# Designing a nanobody against an ABM domain-containing protein

The target is an ABM domain-containing protein: MSCIVIADFFVKPGGSEEFMEWANNDIFPGTRDYEGNVSIEAYVNQDDENQITFYEEWESRKHHEVYLEFRGTDGTMDYIEKMSENPPNIRYFDK

The starting nanobody, numbered sequentially along its chain, is: QVQLVEYGGGSVQAGGYLRLSCVASGSSISGYVMGWYRQAPGKERELVASIYLDVMTFYADSVKGRFTISRDNAKNTVYLQMNSLKPEDTAVYYCAAQRTFFSPIAYWGQGTQVTVSS

Computed backbone of the complex, before any changes:
Amino acid sequence: MSCIVIADFFVKPGGSEEFMEWANNDIFPGTRDYEGNVSIEAYVNQDDENQITFYEEWESRKHHEVYLEFRGTDGTMDYIEKMSENPPNIRYFDK
Amino acid sequence: QVQLVEYGGGSVQAGGYLRLSCVASGSSISGYVMGWYRQAPGKERELVASIYLDVMTFYADSVKGRFTISRDNAKNTVYLQMNSLKPEDTAVYYCAAQRTFFSPIAYWGQGTQVTVSS
């Protein structure tokens, strides 16, 4: 049973264009090639330009958790913390 | 039904250090976002640091570079290493567990007093 992941990011004012470019160009190609990824896309909230949502599908929640641990080793989590006002809100759903 | 107990609070001179521990019982904390909060007299309780999956950490700006959150899931314990302490760090420090960074706190510890003298 596949798993939908919704991750909301709260980017510091003025940083959303950079964050979106980083996600689409530097991160998502690797994510789409990672074991268990079905899809990932990012969207800017029309009502708050500093909120960015990743809408993801994975073969399982465990695949996503393993992927997050990988991203903890390559500096991605440090970059996210640097660019963010608040921690991301990560939620998991049945598809 | 997680119970959280803080240890390691006390009094220290400015520039000193303390290491807080939060020991959990009842259930494993490995699936939770774990956090340290603090409340100074007359102030609202504020987030100090939080951690998820050992790799996702966040810190209040006032403590970045001085405090480090970590966890040891085998011991069901979360730590806060507090270096270069300042009088403004004086507060009751609480351990907390929540399902996500934005969920209501599911469990609070009783708190431990940290006092930093100038």

All structures and binding effects described here are predicted by computation, and none has been measured in a laboratory.

## 1. What does L53Y do to the starting nanobody?

L53Y decreases predicted affinity. It puts a larger, aromatic side chain in CDR2, but neither version docks reliably, so contacts cannot explain the result. The starting design remains the parent sequence.

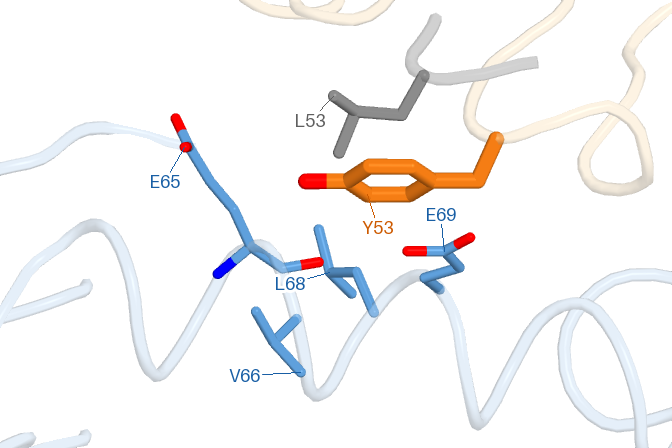
L53Y is shown near target E65, V66, L68 and E69, with the old side chain gray, the new one orange and target residues blue. Throughout, dashed lines are the polar contacts of just the one model drawn; the description keeps to bonds found in a majority of the models.

## 2. How does F58W in CDR2 fare?

Predicted affinity increases with F58W, and this mutant becomes the parent sequence. The nanobody now has a well-defined placement, with W58 against target E81 and the S84–P87 loop. Tryptophan's broader ring may help anchor it there.

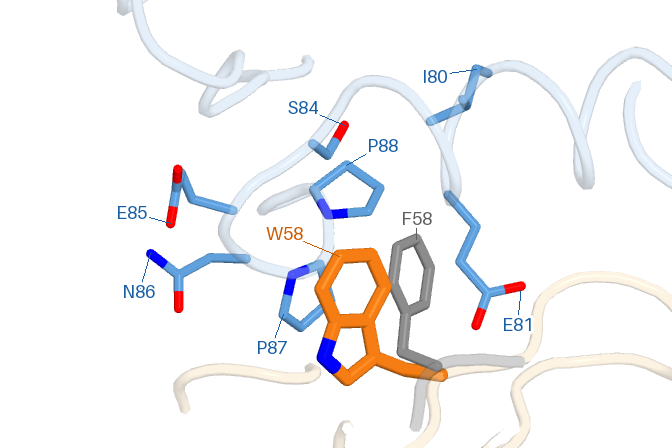
F58W is shown with target I80, E81 and S84 through P88.

## 3. What follows from F101S+F102Y in CDR3?

The pair greatly increases predicted affinity and is carried forward. F101 rested on target P87, whereas S101 hydrogen-bonds to the target's P88 backbone and, through its own backbone, to N89. Y102 retains phenylalanine's packing against target F10, P87 and N89 and adds a hydrogen bond to the P87 backbone.

Elsewhere, binder Y52 reaches target I90, and binder T57 and Y59 engage target E81, while W58 leaves target E81 and S84. The added hydrogen bonds plausibly help, but neither substitution can be credited alone.

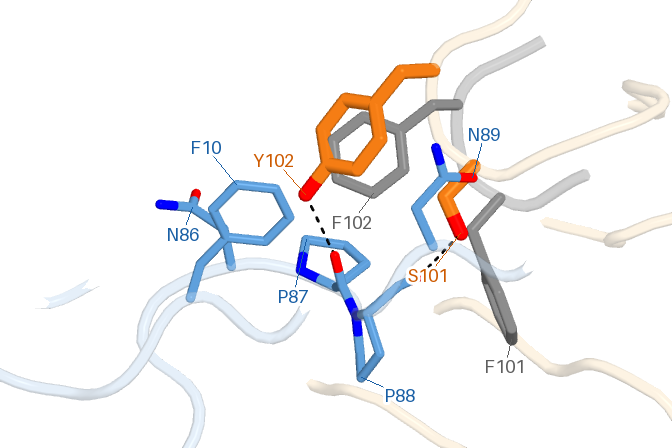
F101S+F102Y is shown with target F10 and N86 through N89.

## 4. What is the effect of S50R+Y52D?

Predicted affinity decreases sharply. In the parent sequence, S50 only grazes target P87, and Y52 lies against target I90. The mutant cannot be placed reliably, perhaps because two new charges suit these nonpolar neighbours poorly.

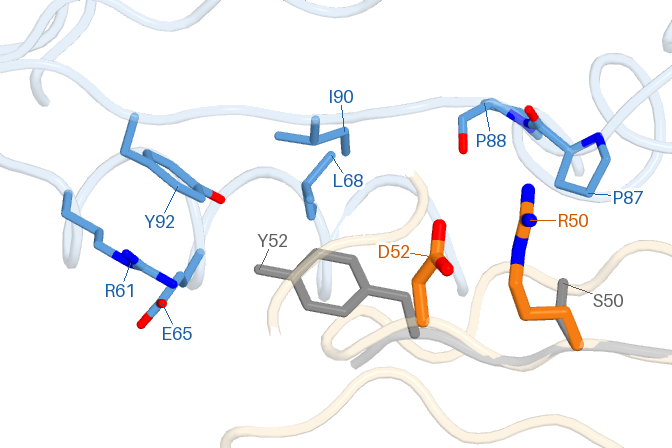
S50R+Y52D is overlaid on the parent's pose near target R61, P87 and I90.

## 5. How does Y59S+Y102L compare with the parent sequence?

This mutant increases predicted affinity and becomes the parent sequence. Where Y59 leaned on target E81, S59 hydrogen-bonds to it through both side chain and backbone. L102 gives up tyrosine's contacts with target P87, keeps the packing on F10 and N89, and adds a backbone hydrogen bond to N89.

Binder K64 gains a salt bridge to target E81 and binder T100 a hydrogen bond to target N89, although V55 loses target M77. A small serine may let polar partners gather around E81, but the two substitutions are not tested separately.

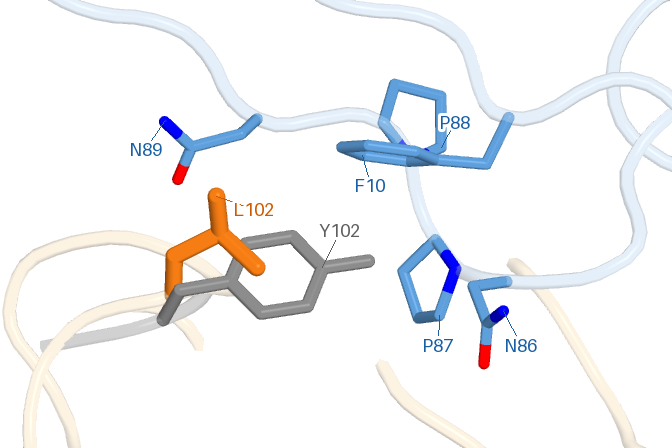
Y102L is shown with target F10, P87 and N89.

## 6. What happens with S50N+S101Q?

A large decrease in predicted affinity follows. Both new side chains press against target P87, position 101 loses its hydrogen bond to the target's P88 backbone, and binder L102 leaves target F10. Crowding around P87 is a possible cause.

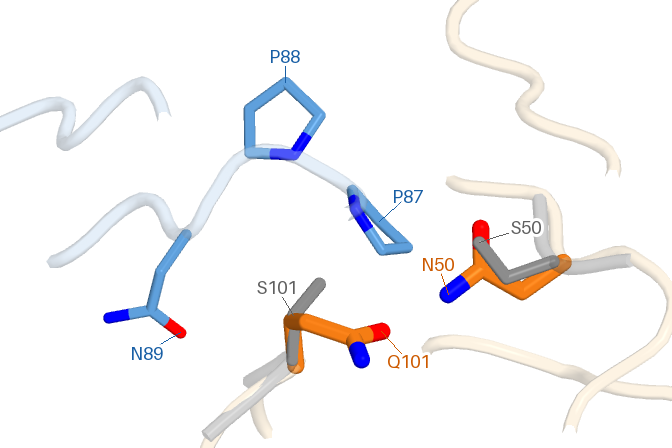
S50N+S101Q is shown with target P87, P88 and N89.

## 7. Where does S50D+T100Q lead?

It strongly decreases predicted affinity. D50 sits more firmly against target P87 than serine does, and Q100 trades threonine's hydrogen bond to target N89 for contact with R91. Either a charge against proline or the missing bond could be costly.

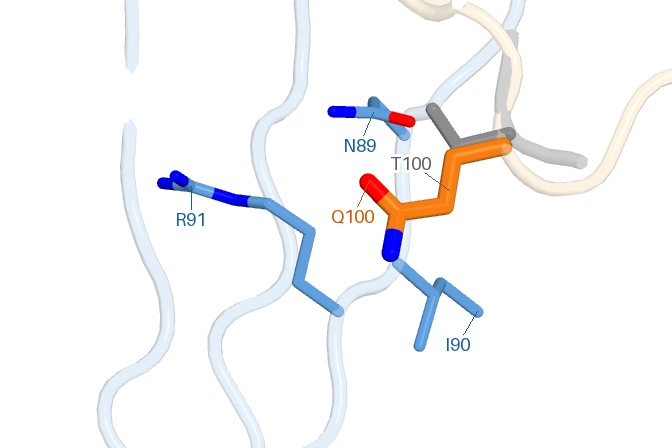
T100Q is shown with target N89, I90 and R91.

## 8. Does L102I make a difference?

Yes, predicted affinity decreases. Isoleucine keeps leucine's contacts with target F10 and N89, and binder S101 even gains hydrogen bonds to target N89 and the P87 backbone. The contacts do not explain the decrease, though branching nearer the backbone might fit less comfortably.

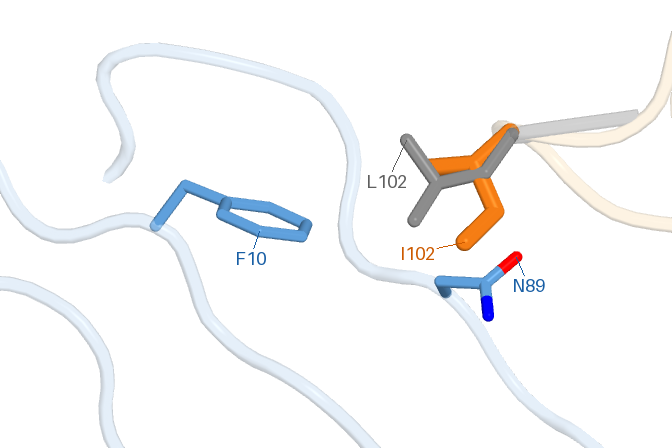
L102I is shown with target F10 and N89.

## 9. Does Y52N make a difference?

Predicted affinity stays about the same, so the parent sequence is retained. Tyrosine hydrogen-bonds to target R61 and rests on I90, while asparagine merely brushes I90. Binder V55 also loses target E69. These contacts appear to contribute little overall.

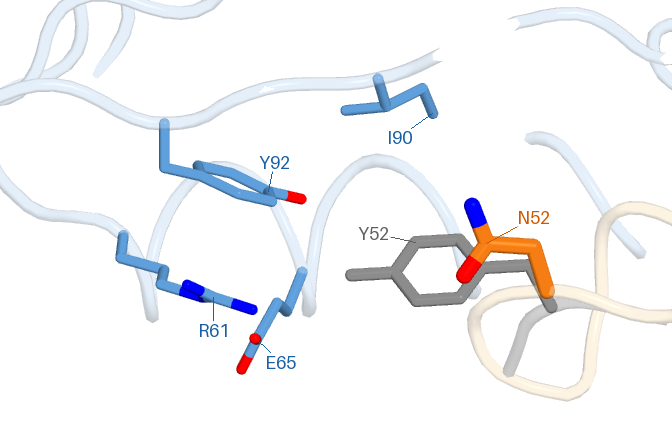
Y52N is shown with target R61, E65, I90 and Y92.

## 10. What does S101A do?

S101A leaves predicted affinity essentially unchanged and is not adopted. Alanine loses the hydrogen bond to the target's P88 backbone but preserves the packing and backbone bond with N89. Binder V55 gains target M77, and binder L102 loses target F10. Small size may matter more here than serine's hydroxyl.

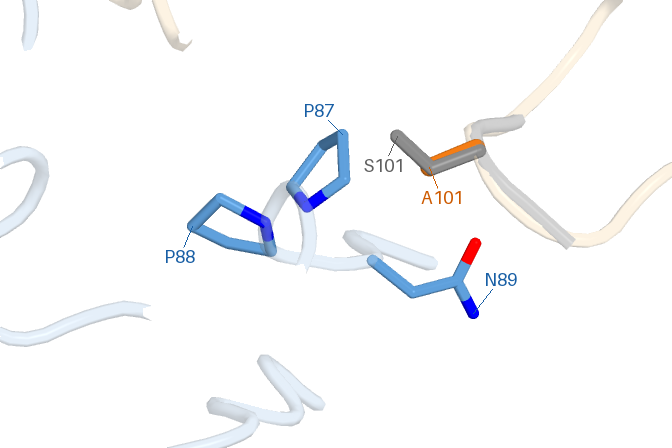
S101A is shown with target P87, P88 and N89.

## 11. How does S50P+D54T turn out?

Predicted affinity decreases steeply, and the mutant has no dependable docking position. S50 scarcely meets target P87 and D54 has no stable target contact, so lost contacts explain little. Proline, which restricts the backbone and lacks an amide hydrogen, might distort CDR2.

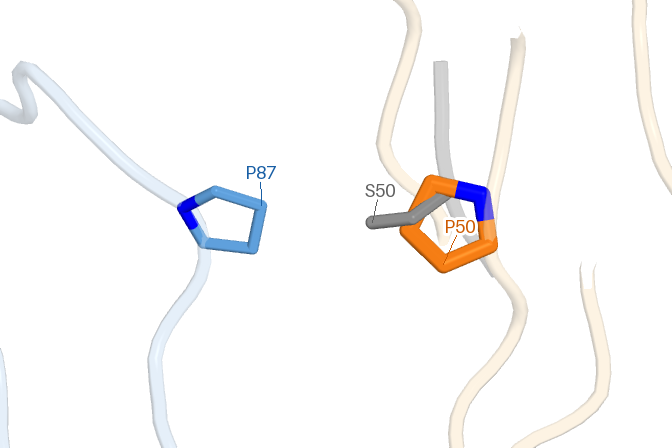
S50P is shown with target P87.

## 12. What comes of V55Y+L102N?

The result is a large decrease in predicted affinity. Valine lies against target E69 and G72, whereas tyrosine meets L68 and E69 and hydrogen-bonds to the E65 backbone. N102 holds target N89 but loses F10. Binder L53 and T57 also lose target L68 and E81, respectively. Bulk at 55, polarity at 102, or both may be responsible.

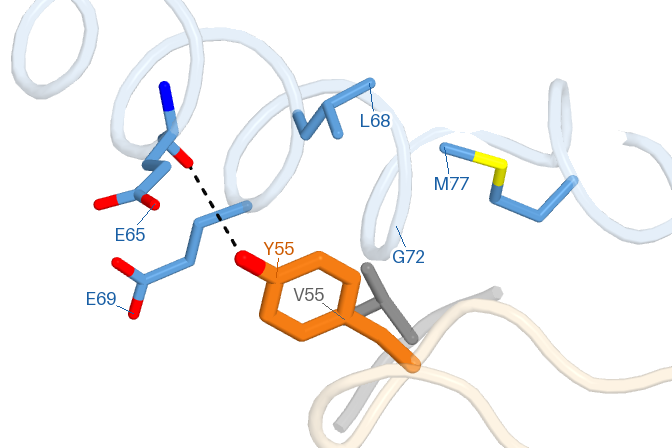
V55Y is shown with target E65, L68, E69 and G72.

## 13. How does M56R+S101T fare?

Predicted affinity decreases greatly, with no reliable placement for the mutant. In the parent sequence, M56 nestles among target M77, P88 and I90, a nonpolar patch that probably disfavours arginine's charge. Threonine's extra methyl group could also disturb the fit of position 101 against target P88 and N89.

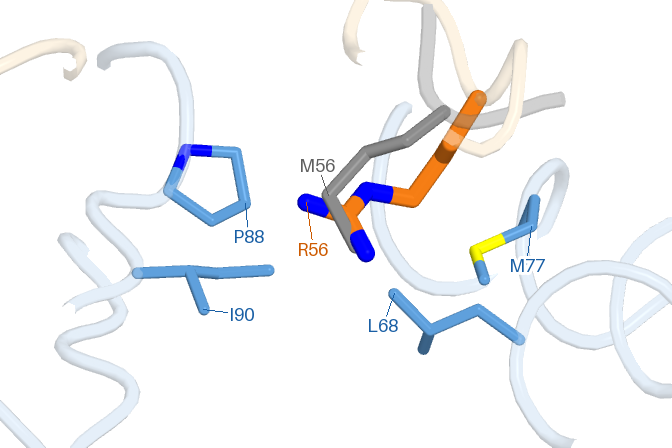
M56R is overlaid on the parent's pose near target L68, M77, P88 and I90.

## 14. What is the effect of T57N+L102S?

Together they sharply decrease predicted affinity. N57 hardly reaches target E81, to which threonine hydrogen-bonds. S102 keeps the backbone bond to target N89 and adds a side-chain bond, but loses leucine's packing against F10 and N89. The new bond apparently cannot offset these losses.

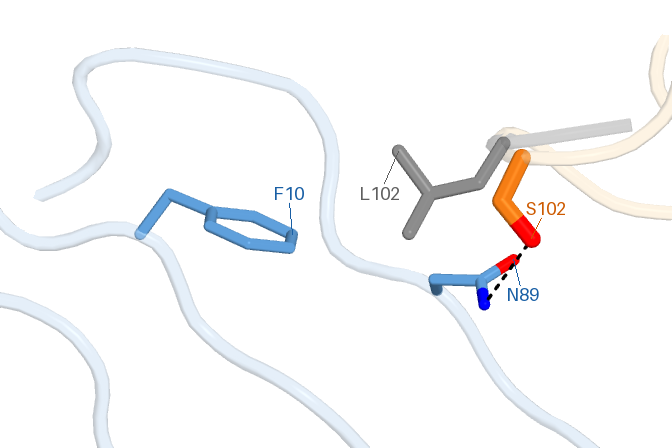
L102S is shown with target F10 and N89.

## 15. What happens with M56Y+S59K?

This mutant shows a large decrease in predicted affinity. Y56 retains methionine's partners and adds target L68. K59 replaces serine's side-chain hydrogen bond to target E81 with a salt bridge, while binder K64 loses its own. Binder L53 leaves target L68, and binder V55 swaps target E69 for M77. The larger side chains may displace their neighbours from useful contacts.

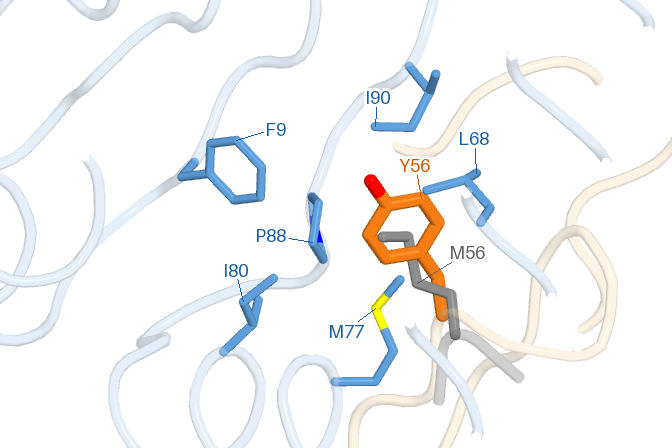
M56Y is shown with target L68, M77, P88 and I90.

## 16. Where does S50L+S101Y lead?

Predicted affinity decreases. L50 makes fuller contact with target P87, and Y101 spreads across target N86, P87 and P88 without serine's hydrogen bond to P88. Binder Y52 moves from target I90 to P88, and binder M56 from target P88 and I90 to L68. The added bulk seems to shift CDR2 off its patch.

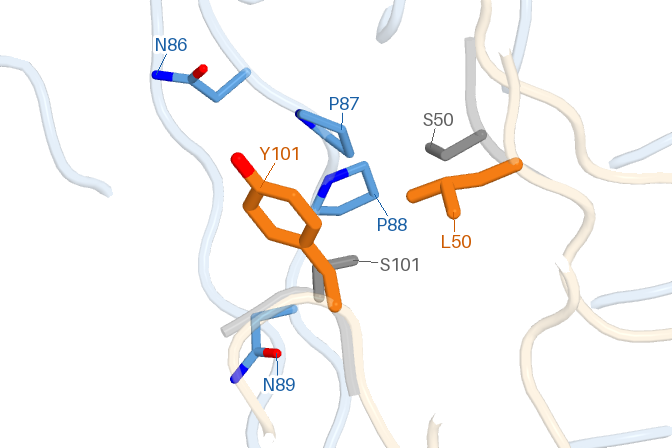
S50L+S101Y is shown with target N86 through N89.

## 17. How does S50D+L53I compare?

The pair decreases predicted affinity. I53 keeps target L68 and adds E65, binder V55 gains target M77, and D50 again presses on target P87. Both mutants containing S50D lose ground, which casts suspicion on the aspartate without isolating it.

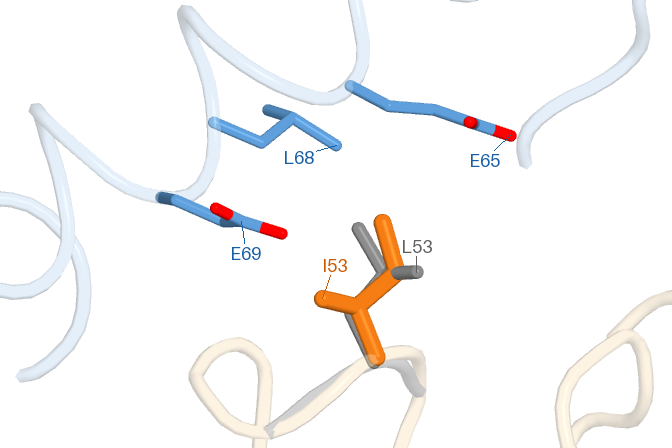
L53I is shown with target E65, L68 and E69.

## 18. What follows from S50F+V55H?

A decrease in predicted affinity follows. F50 leans on target P87, while H55 exchanges valine's packing on target E69 and G72 for hydrogen bonds to E69 and contact with T73. Among the neighbouring changes, binder Y52 shifts from target I90 to P88, M56 loses target P88, and T57 loses its bond to target E81. This rearrangement may outweigh the new bonds.

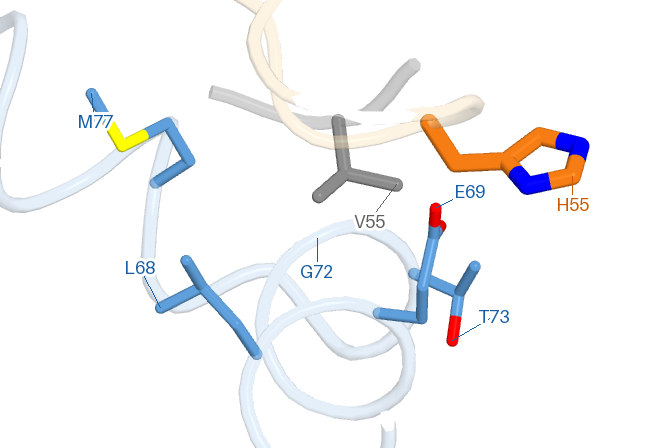
V55H is shown with target E69, G72 and T73.

## 19. What does T57D+S101N do?

It decreases predicted affinity by a wide margin. D57 replaces a hydrogen bond to target E81 with a nearby negative charge. N101 preserves the hydrogen bonds to target P88 and N89, with its packing moving from N89 to P87. Repulsion from E81 is the likelier cause, though asparagine may contribute.

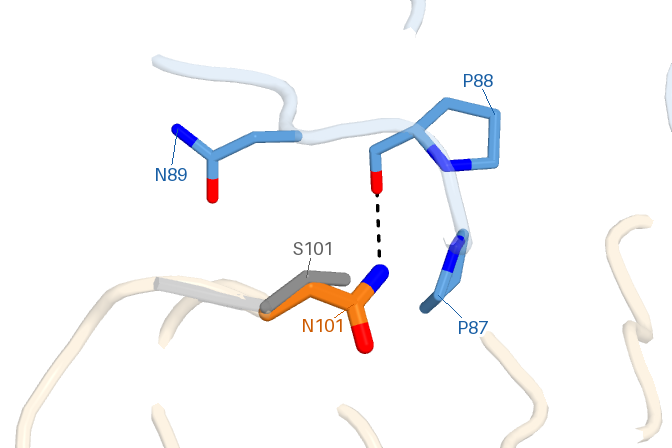
S101N is shown with target P87, P88 and N89.

## Which design comes out best?

Mutant 5 does, carrying F58W+Y59S+F101S+F102L relative to the start. Its predicted affinity is far higher, and its interface is modelled with confidence.

Its sequence is: QVQLVEYGGGSVQAGGYLRLSCVASGSSISGYVMGWYRQAPGKERELVASIYLDVMTWSADSVKGRFTISRDNAKNTVYLQMNSLKPEDTAVYYCAAQRTSLSPIAYWGQGTQVTVSS

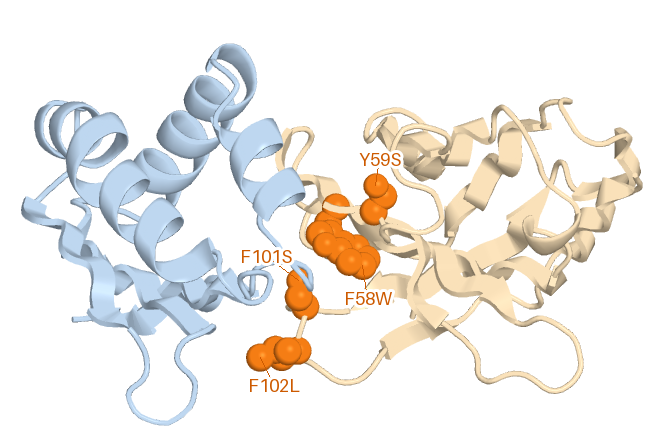
The final complex is shown with the target pale blue, the binder pale orange and side chains that differ from the start as orange spheres.

## What does this target want from a binder?

The predictions favour nonpolar packing combined with compact hydrogen-bonding groups. In CDR2, tryptophan at 58 covers the target's S84–P87 loop and is the only substitution shown to increase predicted affinity by itself. Paired substitutions suggest a flexible nonpolar residue at 56 for target M77, P88 and I90, and modest aliphatic residues at 53 and 55 along the target helix. Target E81 appears best served by binder T57, S59 and K64. The framework adds L47 against target P87 and a salt bridge from D61 to target K12.

In CDR3, the predictions favour threonine at 100, serine or alanine at 101, and leucine over isoleucine at 102. All three positions hydrogen-bond to target N89, and L102 also reaches target F10.

Binder position 52 tolerates asparagine, but the predictions argue against a negative charge at 57, a charge or ring at 56, bulk at 55 or 101, small polar residues at 102, and replacing S50. These cautions all come from paired substitutions, so each remains an inference.